# Mutating a minibinder against an AsnC/Lrp ligand-binding domain

The binder covered a helix and a neighboring strand of an AsnC/Lrp transcription regulator ligand binding domain-containing protein from the Terrabacteria group.

Target sequence: MRATSRGPDSSPPNSLAMAEAAYLLIALDRSTPMAVAREVRKVPGVVDAHVTMGDFDVIALVEHVETKGFPTVAAAVQRIEGVSKVVTCVVVNP

Starting minibinder, 83 residues: SEDREEIKGYLMVLKNNAEAHGNPELRERAERALEALARGDDEEVRRLAREALEALARAERGGASPAQIRFLRDVVEFLLDRL

A model of the two together, with the target as the first chain:
Amino acid sequence: MRATSRGPDSSPPNSLAMAEAAYLLIALDRSTPMAVAREVRKVPGVVDAHVTMGDFDVIALVEHVETKGFPTVAAAVQRIEGVSKVVTCVVVNP
Amino acid sequence: SEDREEIKGYLMVLKNNAEAHGNPELRERAERALEALARGDDEEVRRLAREALEALARAERGGASPAQIRFLRDVVEFLLDRL
Repeated sequence: MRATSRGPDSSPPNSLAMAEAAYLLIALDRSTPMAVAREVRKVPGVVDAHVTMGDFDVIALVEHVETKGFPTVAAAVQRIEGVSKVVTCVVVNP
Repeated sequence: SEDREEIKGYLMVLKNNAEAHGNPELRERAERALEALARGDDEEVRRLAREALEALARAERGGASPAQIRFLRDVVEFLLDRL
């Protein structure tokens, strides 16, 4: 048991400490979804973005070292021309 | 200016997520804050943002997702830091 005592100062493994995740559900106004997806992929923190069928036109995966980074990414995506709505779904891992 | 564009962005994120998650109280406050921002009434924006924090607390007690509440609280805190 003592080896697991990872000190109070021990950080989680790099993968956990390096990433939290969220999906952005993106609705478009009058732009082409392919062009918007390309612009979304340029936003720092966006891992990938795909055109989808359904109530939303683009879905993006966002990764950030901490959840406090998600508002900045979402606001940047919201400002892309043609984006009417960004809904942020923070990933919950048990 | 640049701060106003950032505040506007955060308010739009707040409005759209409040609408998507069925919180009309929060959506209405975000809309009013956008109007106040457009006319330069920073004190009203700040007051509405604090009311938004109270609305988030009520939604949390009402069973809204803790992760979504945390995200929206961070959005409001980021815009308050710019005021």

The target helix presented T67, K68, P71, A74, A75, Q78 and R79, and the strand ran from S84 to V90. The binder met this surface with helices 1 and 4. All structures and outcomes here were computed, and none was tested by experiment. Each candidate was made from, and compared with, the best design so far, called the incumbent.

## Helix 1 and the target's helix and strand

The first candidate changed M to Q at position 12, where the binder's methionine lay against target Q78. Predicted affinity held level, and the starting design remained the incumbent. Glutamine kept the contact, suggesting that this site did not require a nonpolar side chain.

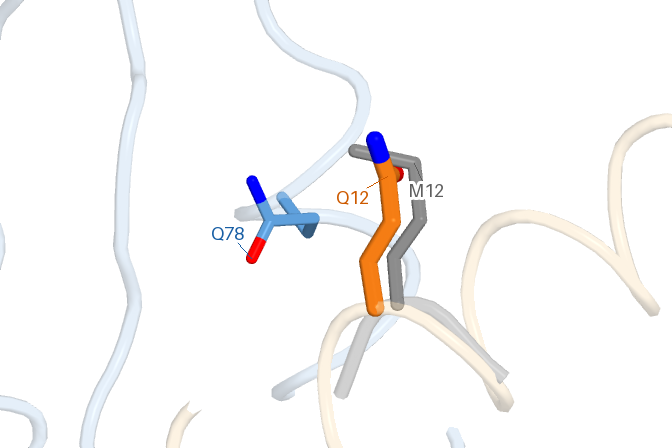
M to Q at position 12 beside target Q78, with the old side chain gray, the new one orange and target residues blue. Dashes in these pictures mark polar contacts in a single prediction; only those that persist from model to model count as bonds in the text.

Next came A to V at position 20, replacing an alanine that rested on target V87. Predicted affinity fell sharply, and the mutation was dropped. No reliable complex was obtained, perhaps because a branched side chain could not fit where the helix approached the strand.

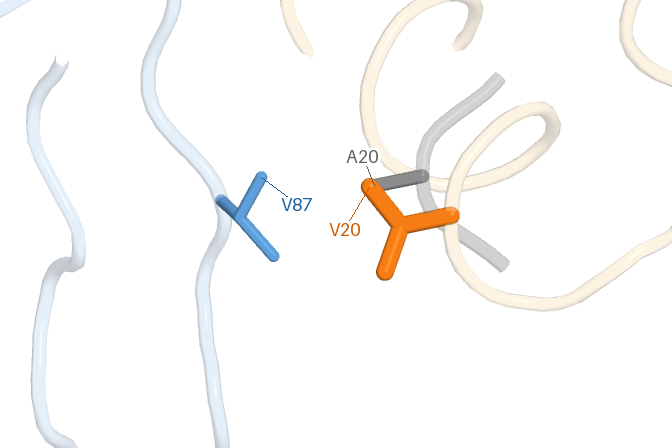
A to V at position 20, with target V87.

One candidate combined E to T at position 5, M to K at position 12 and D to E at position 74, on helix 4. The old residues grazed target R79, met Q78 and leaned on K68, respectively. The set was computed to be highly unfavorable and was discarded. With no dependable binding geometry, the loss could not be traced to one mutation.

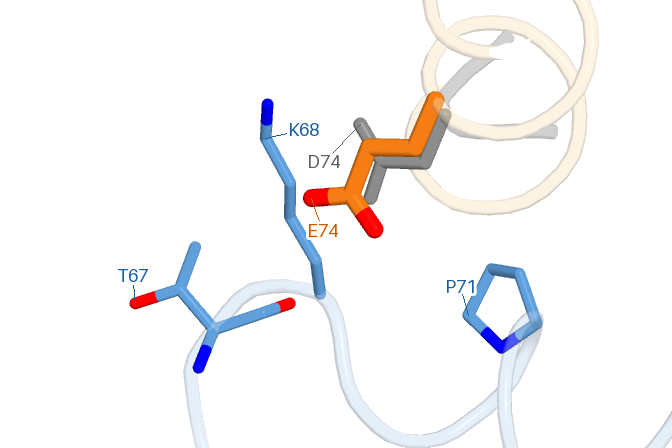
D to E at position 74, with target T67, K68 and P71.

## Helix 4 and the patch around target P71

The mutation F to H at position 78 replaced a ring lying across target K68 and P71. This candidate scored above the starting design and became the incumbent. Histidine stayed against P71 and hydrogen-bonded to the K68 backbone, although binder Q68 lost its bond to the T88 backbone. A smaller, more polar ring probably suited this spot better.

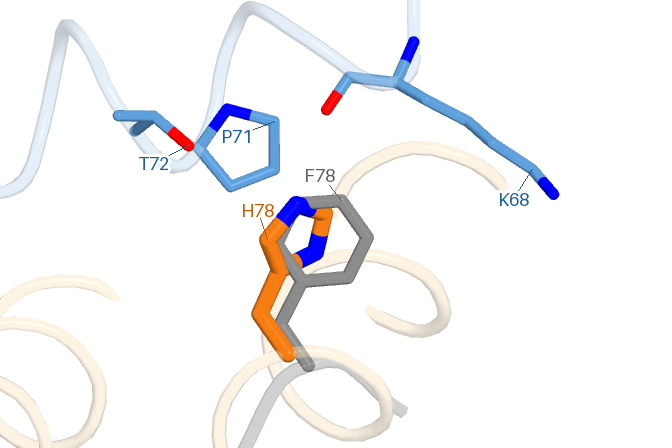
F to H at position 78, with target K68, P71 and T72.

Y to F at position 10, N to V at position 16 and F to L at position 71 were tried together. In the starting design, Y10 covered target P71 and A75, N16 hydrogen-bonded to Q78 and touched K85, and F71 sat among F70, P71, T88 and V90. Predicted affinity dropped steeply, so the incumbent stayed. The candidate found no convincing placement, leaving the cause unresolved.

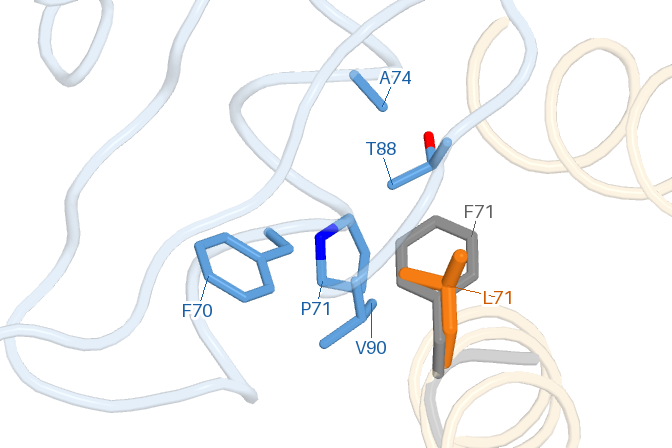
F to L at position 71, overlaid on the earlier design's pose, with target F70, P71, A74, T88 and V90.

## Helix 1 from its tip to its middle

E to R at position 2 altered a residue with no persistent target contact. The charge reversal was predicted to be harmless but was not adopted. Arginine likewise stayed clear of the target, which probably explained the indifference.

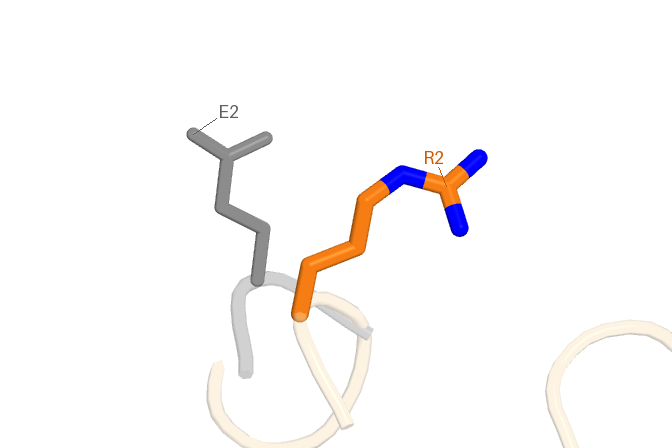
E to R at position 2, with no target residue near enough to draw.

V to N at position 13 was paired with R to M at position 70. The valine nestled against target A74 and A75, while the arginine brushed T67. The pair scored far below the incumbent and was rejected. N13 only skimmed P71, A74, A75 and T88, and M70 made no lasting contact. An amide was plausibly a poor match for the alanines' methyl groups, though neither mutation was tested alone.

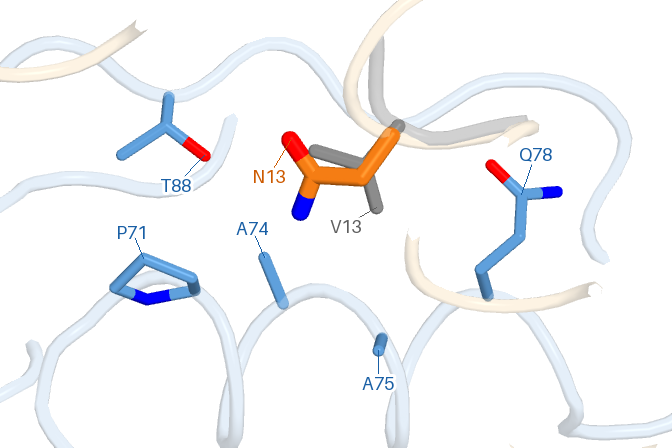
V to N at position 13, with target P71, A74, A75, Q78 and T88.

Y to K at position 10 exchanged the ring covering target P71 and A75 for a flexible, charged chain. It was predicted to be very harmful and was not kept. No credible complex emerged, suggesting that this nonpolar patch needed the broad face of a ring.

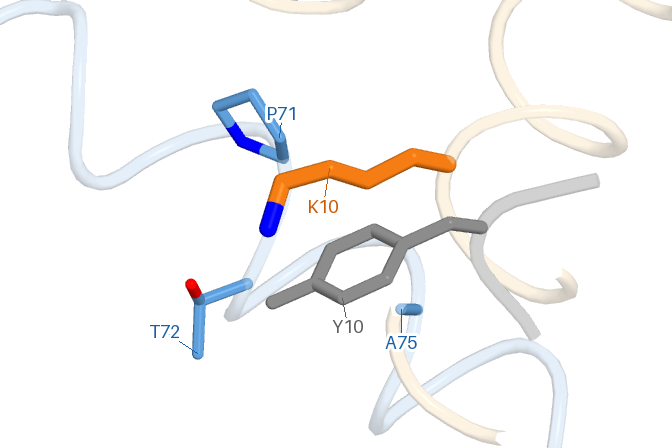
Y to K at position 10, with target P71, T72 and A75.

## Both helices along the target helix

Another candidate carried E to L at position 6 and H to E at position 78. Binder E6 had grazed target R79, and H78 had engaged P71 and the K68 backbone. The incumbent stood, as predicted affinity fell a long way. L6 had no stable partner, and E78 only brushed K68. A carboxylate cannot donate a hydrogen bond to a backbone carbonyl and may have been unwelcome beside proline, but position 6 could also have contributed.

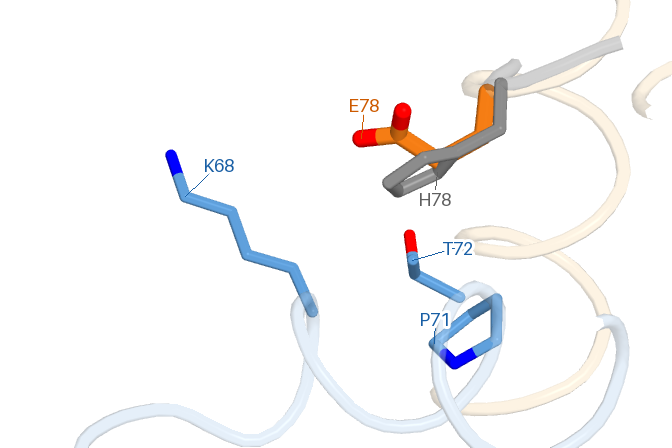
H to E at position 78, with target K68, P71 and T72.

The next combined G to A at position 9, R to H at position 50 and V to T at position 75. The glycine scarcely reached target A75 and Q78, the arginine on helix 3 had no regular contact, and the valine rested on P71. Predicted affinity rose greatly, and all three mutations passed into the new incumbent.

Binder A9 now fitted against target A75, Q78 and R79, T75 stayed on P71, and H50 remained outside the interface. Binder Y10 also reached target T72, and H21 hydrogen-bonded to the T88 backbone, while N16 lost its bond to Q78. The added methyl at position 9 may have filled a gap and steadied helix 1, although its effect was not isolated.

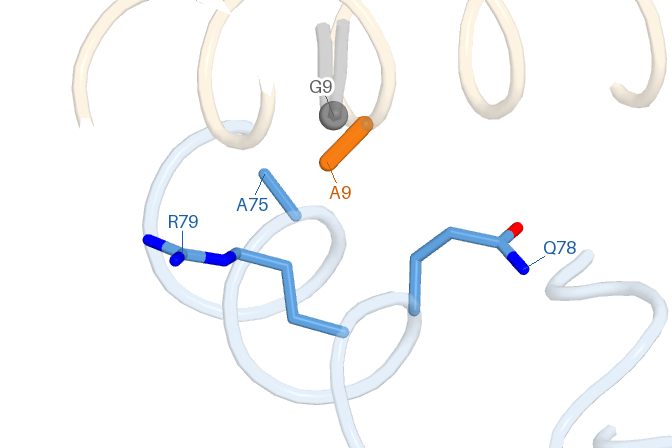
G to A at position 9, with target A75, Q78 and R79.

## The periphery

E to D at position 28 shortened a helix 2 residue that lay away from the target. The candidate scored level with the incumbent and was set aside. Aspartate preserved the charge and also found no target partner.

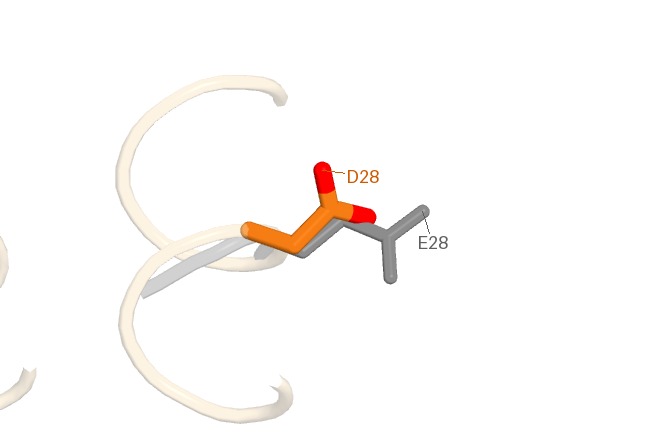
E to D at position 28, with no target residue within drawing range.

E to R at position 2 was then repeated, with the glutamate now forming a salt bridge to target R79. Predicted affinity hardly moved, and E2 was retained. Arginine merely grazed R79, so the bridge had apparently contributed little, as is common for exposed ion pairs.

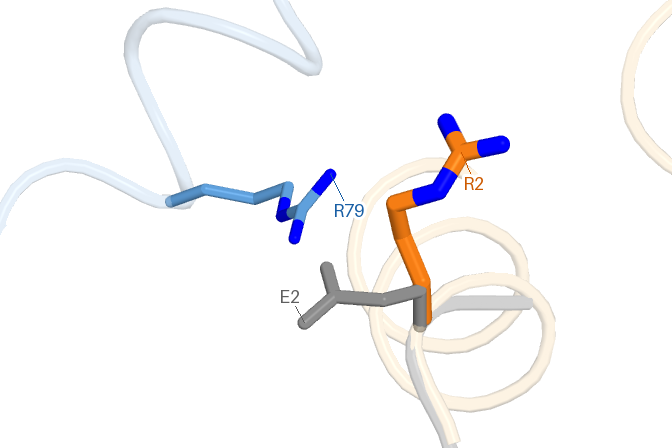
E to R at position 2, with target R79.

## The seam between target helix and strand

F to L at position 71 was combined with H to A at position 78. The phenylalanine touched target F70, P71, T88 and V90, and the histidine met P71 and the K68 backbone. This pair was computed to be favorable and took over as incumbent.

Binder L71 contacted only T88 and V90, A78 barely reached P71, and V13 traded target A75 for Q78. Less bulk on helix 4 may have let the binder settle differently, though the credit could not be divided. The histidine's hydrogen bond was evidently dispensable here.

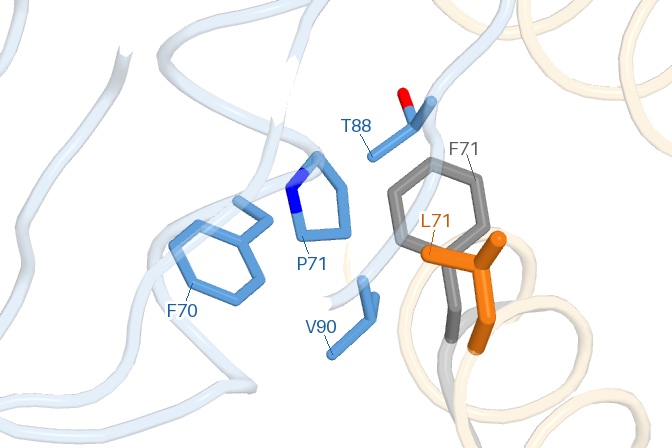
F to L at position 71, with target F70, P71, T88 and V90.

A further candidate made Y to E at position 10, M to N at position 12 and R to K at position 70. Binder Y10 covered target P71, T72 and A75 and hydrogen-bonded to T72, M12 met Q78, and R70 brushed T67. It scored below the incumbent and went no further. N12 and K70 kept similar contacts, but E10 only skimmed A75, and N17 lost its bond to the target V86 backbone. Binder E6 gained a salt bridge to R79 and V13 regained A75, apparently too little to offset the missing ring.

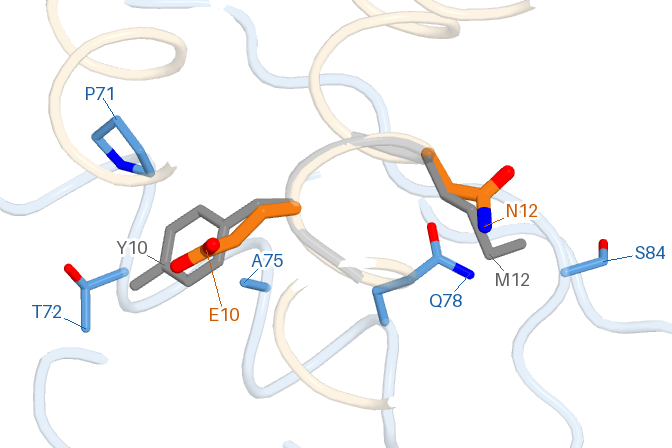
Y to E at position 10 and M to N at position 12, with target P71, T72, A75, Q78 and S84.

N to V at position 17 came with R to Q at position 70 and L to F at position 71. The asparagine hydrogen-bonded to the backbone of target V86 and T88, the arginine grazed T67, and the leucine lay on T88 and V90. The combination was predicted to be harmful and was abandoned. V17 touched only T88, Q70 had no steady partner, and F71 regained F70 and P71. Binder V13, A20 and H21 lost their holds on Q78, V87 and T88, respectively. Valine's side chain cannot hydrogen-bond, which probably loosened the attachment to the strand.

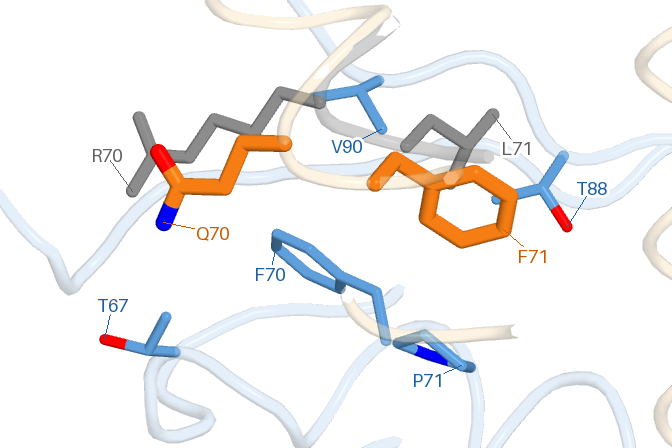
L to F at position 71 and R to Q at position 70, with target T67, F70, P71, T88 and V90.

## The ends and flanks of the interface

E to M at position 2 and A to S at position 67 replaced the salt-bridge partner of target R79 and a residue just reaching V92. Predicted affinity was essentially unchanged, as was the incumbent. Neither new residue held a contact, again suggesting that these edges mattered little.

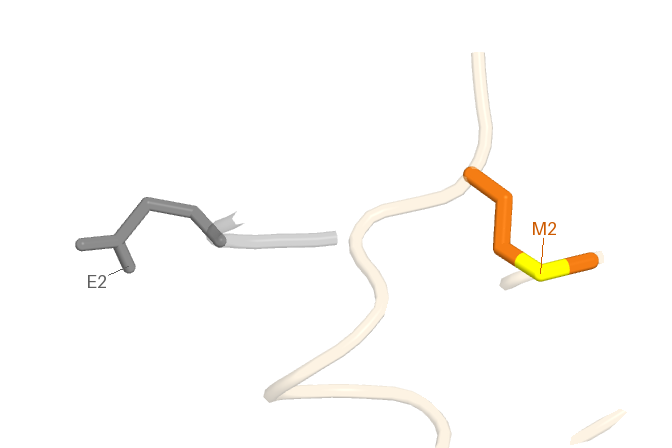
E to M at position 2, with the old binder overlaid on the new pose and no target residue near enough to draw.

D to E at position 74 lengthened a side chain that hydrogen-bonded to target T67 and lay against K68 and P71. It was computed to be neutral and was not carried forward. Glutamate kept the T67 bond and added one to the K68 backbone but left P71, possibly an even exchange.

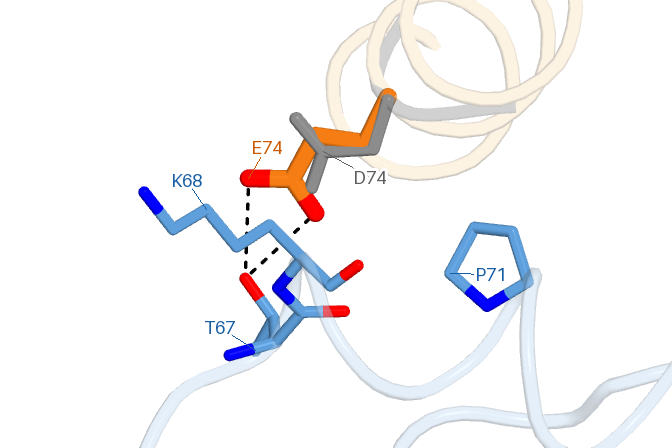
D to E at position 74, with target T67, K68 and P71.

N to Q at position 16, R to K at position 70 and L to F at position 71 were introduced together. The old residues touched target K85, grazed T67, and met T88 and V90, respectively. Predicted affinity fell, leaving the incumbent in place. Q16 hydrogen-bonded to Q78 and the backbone of S84 and V86, K70 bonded to T67, and F71 again reached F70 and P71. Yet binder V13 lost Q78 and H21 lost its T88 bond, as in the previous return to F71. The larger ring may therefore have unseated helix 1, although it was never restored alone.

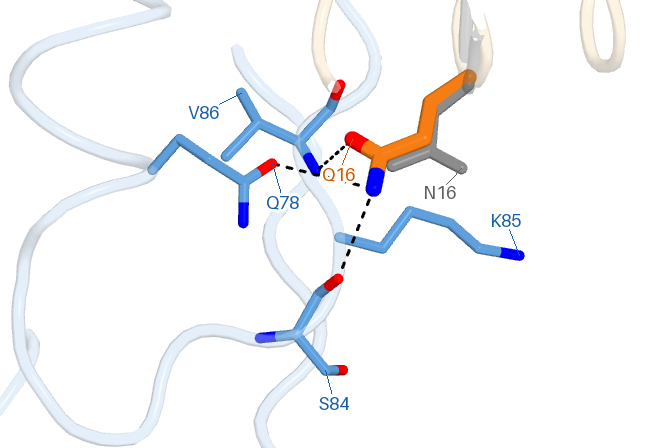
N to Q at position 16, with target Q78, S84, K85 and V86.

## The interface as a whole

The best design was the incumbent carrying A9, H50, L71, T75 and A78. It scored far above the starting design, with a confidently predicted interface.

Its sequence: SEDREEIKAYLMVLKNNAEAHGNPELRERAERALEALARGDDEEVRRLAHEALEALARAERGGASPAQIRLLRDTVEALLDRL

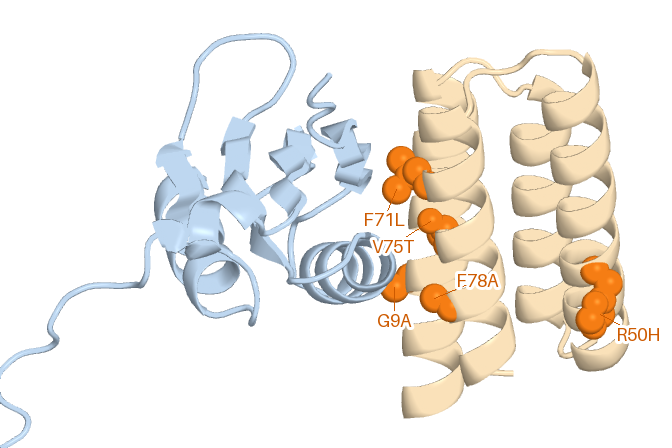
The whole final complex, with the target pale blue, the binder pale orange and side chains that differ from the start as orange spheres.

Against the target helix, the predictions favored a small alanine at binder position 9, tyrosine at 10 over P71, T72 and A75, and nonpolar valine at 13 beside A74. Along the strand, they favored compact A20 against V87, with N17 and H21 hydrogen-bonding to the backbone. On helix 4, they favored modest bulk: leucine at 71 on T88 and V90, either acidic residue at 74 near T67, threonine at 75 on P71, and alanine at 78. Several of these preferences rested on combined mutations.

Positions 2, 28 and 67 tolerated the substitutions tried, and 12 accepted glutamine. The clearest changes to avoid were lysine at 10 and valine at 20. Less certainly, the predictions disfavored glutamate at 10 or 78, asparagine at 13, valine at 17 and a return to phenylalanine at 71. Close fit appeared to matter more than added hydrogen bonds or peripheral salt bridges.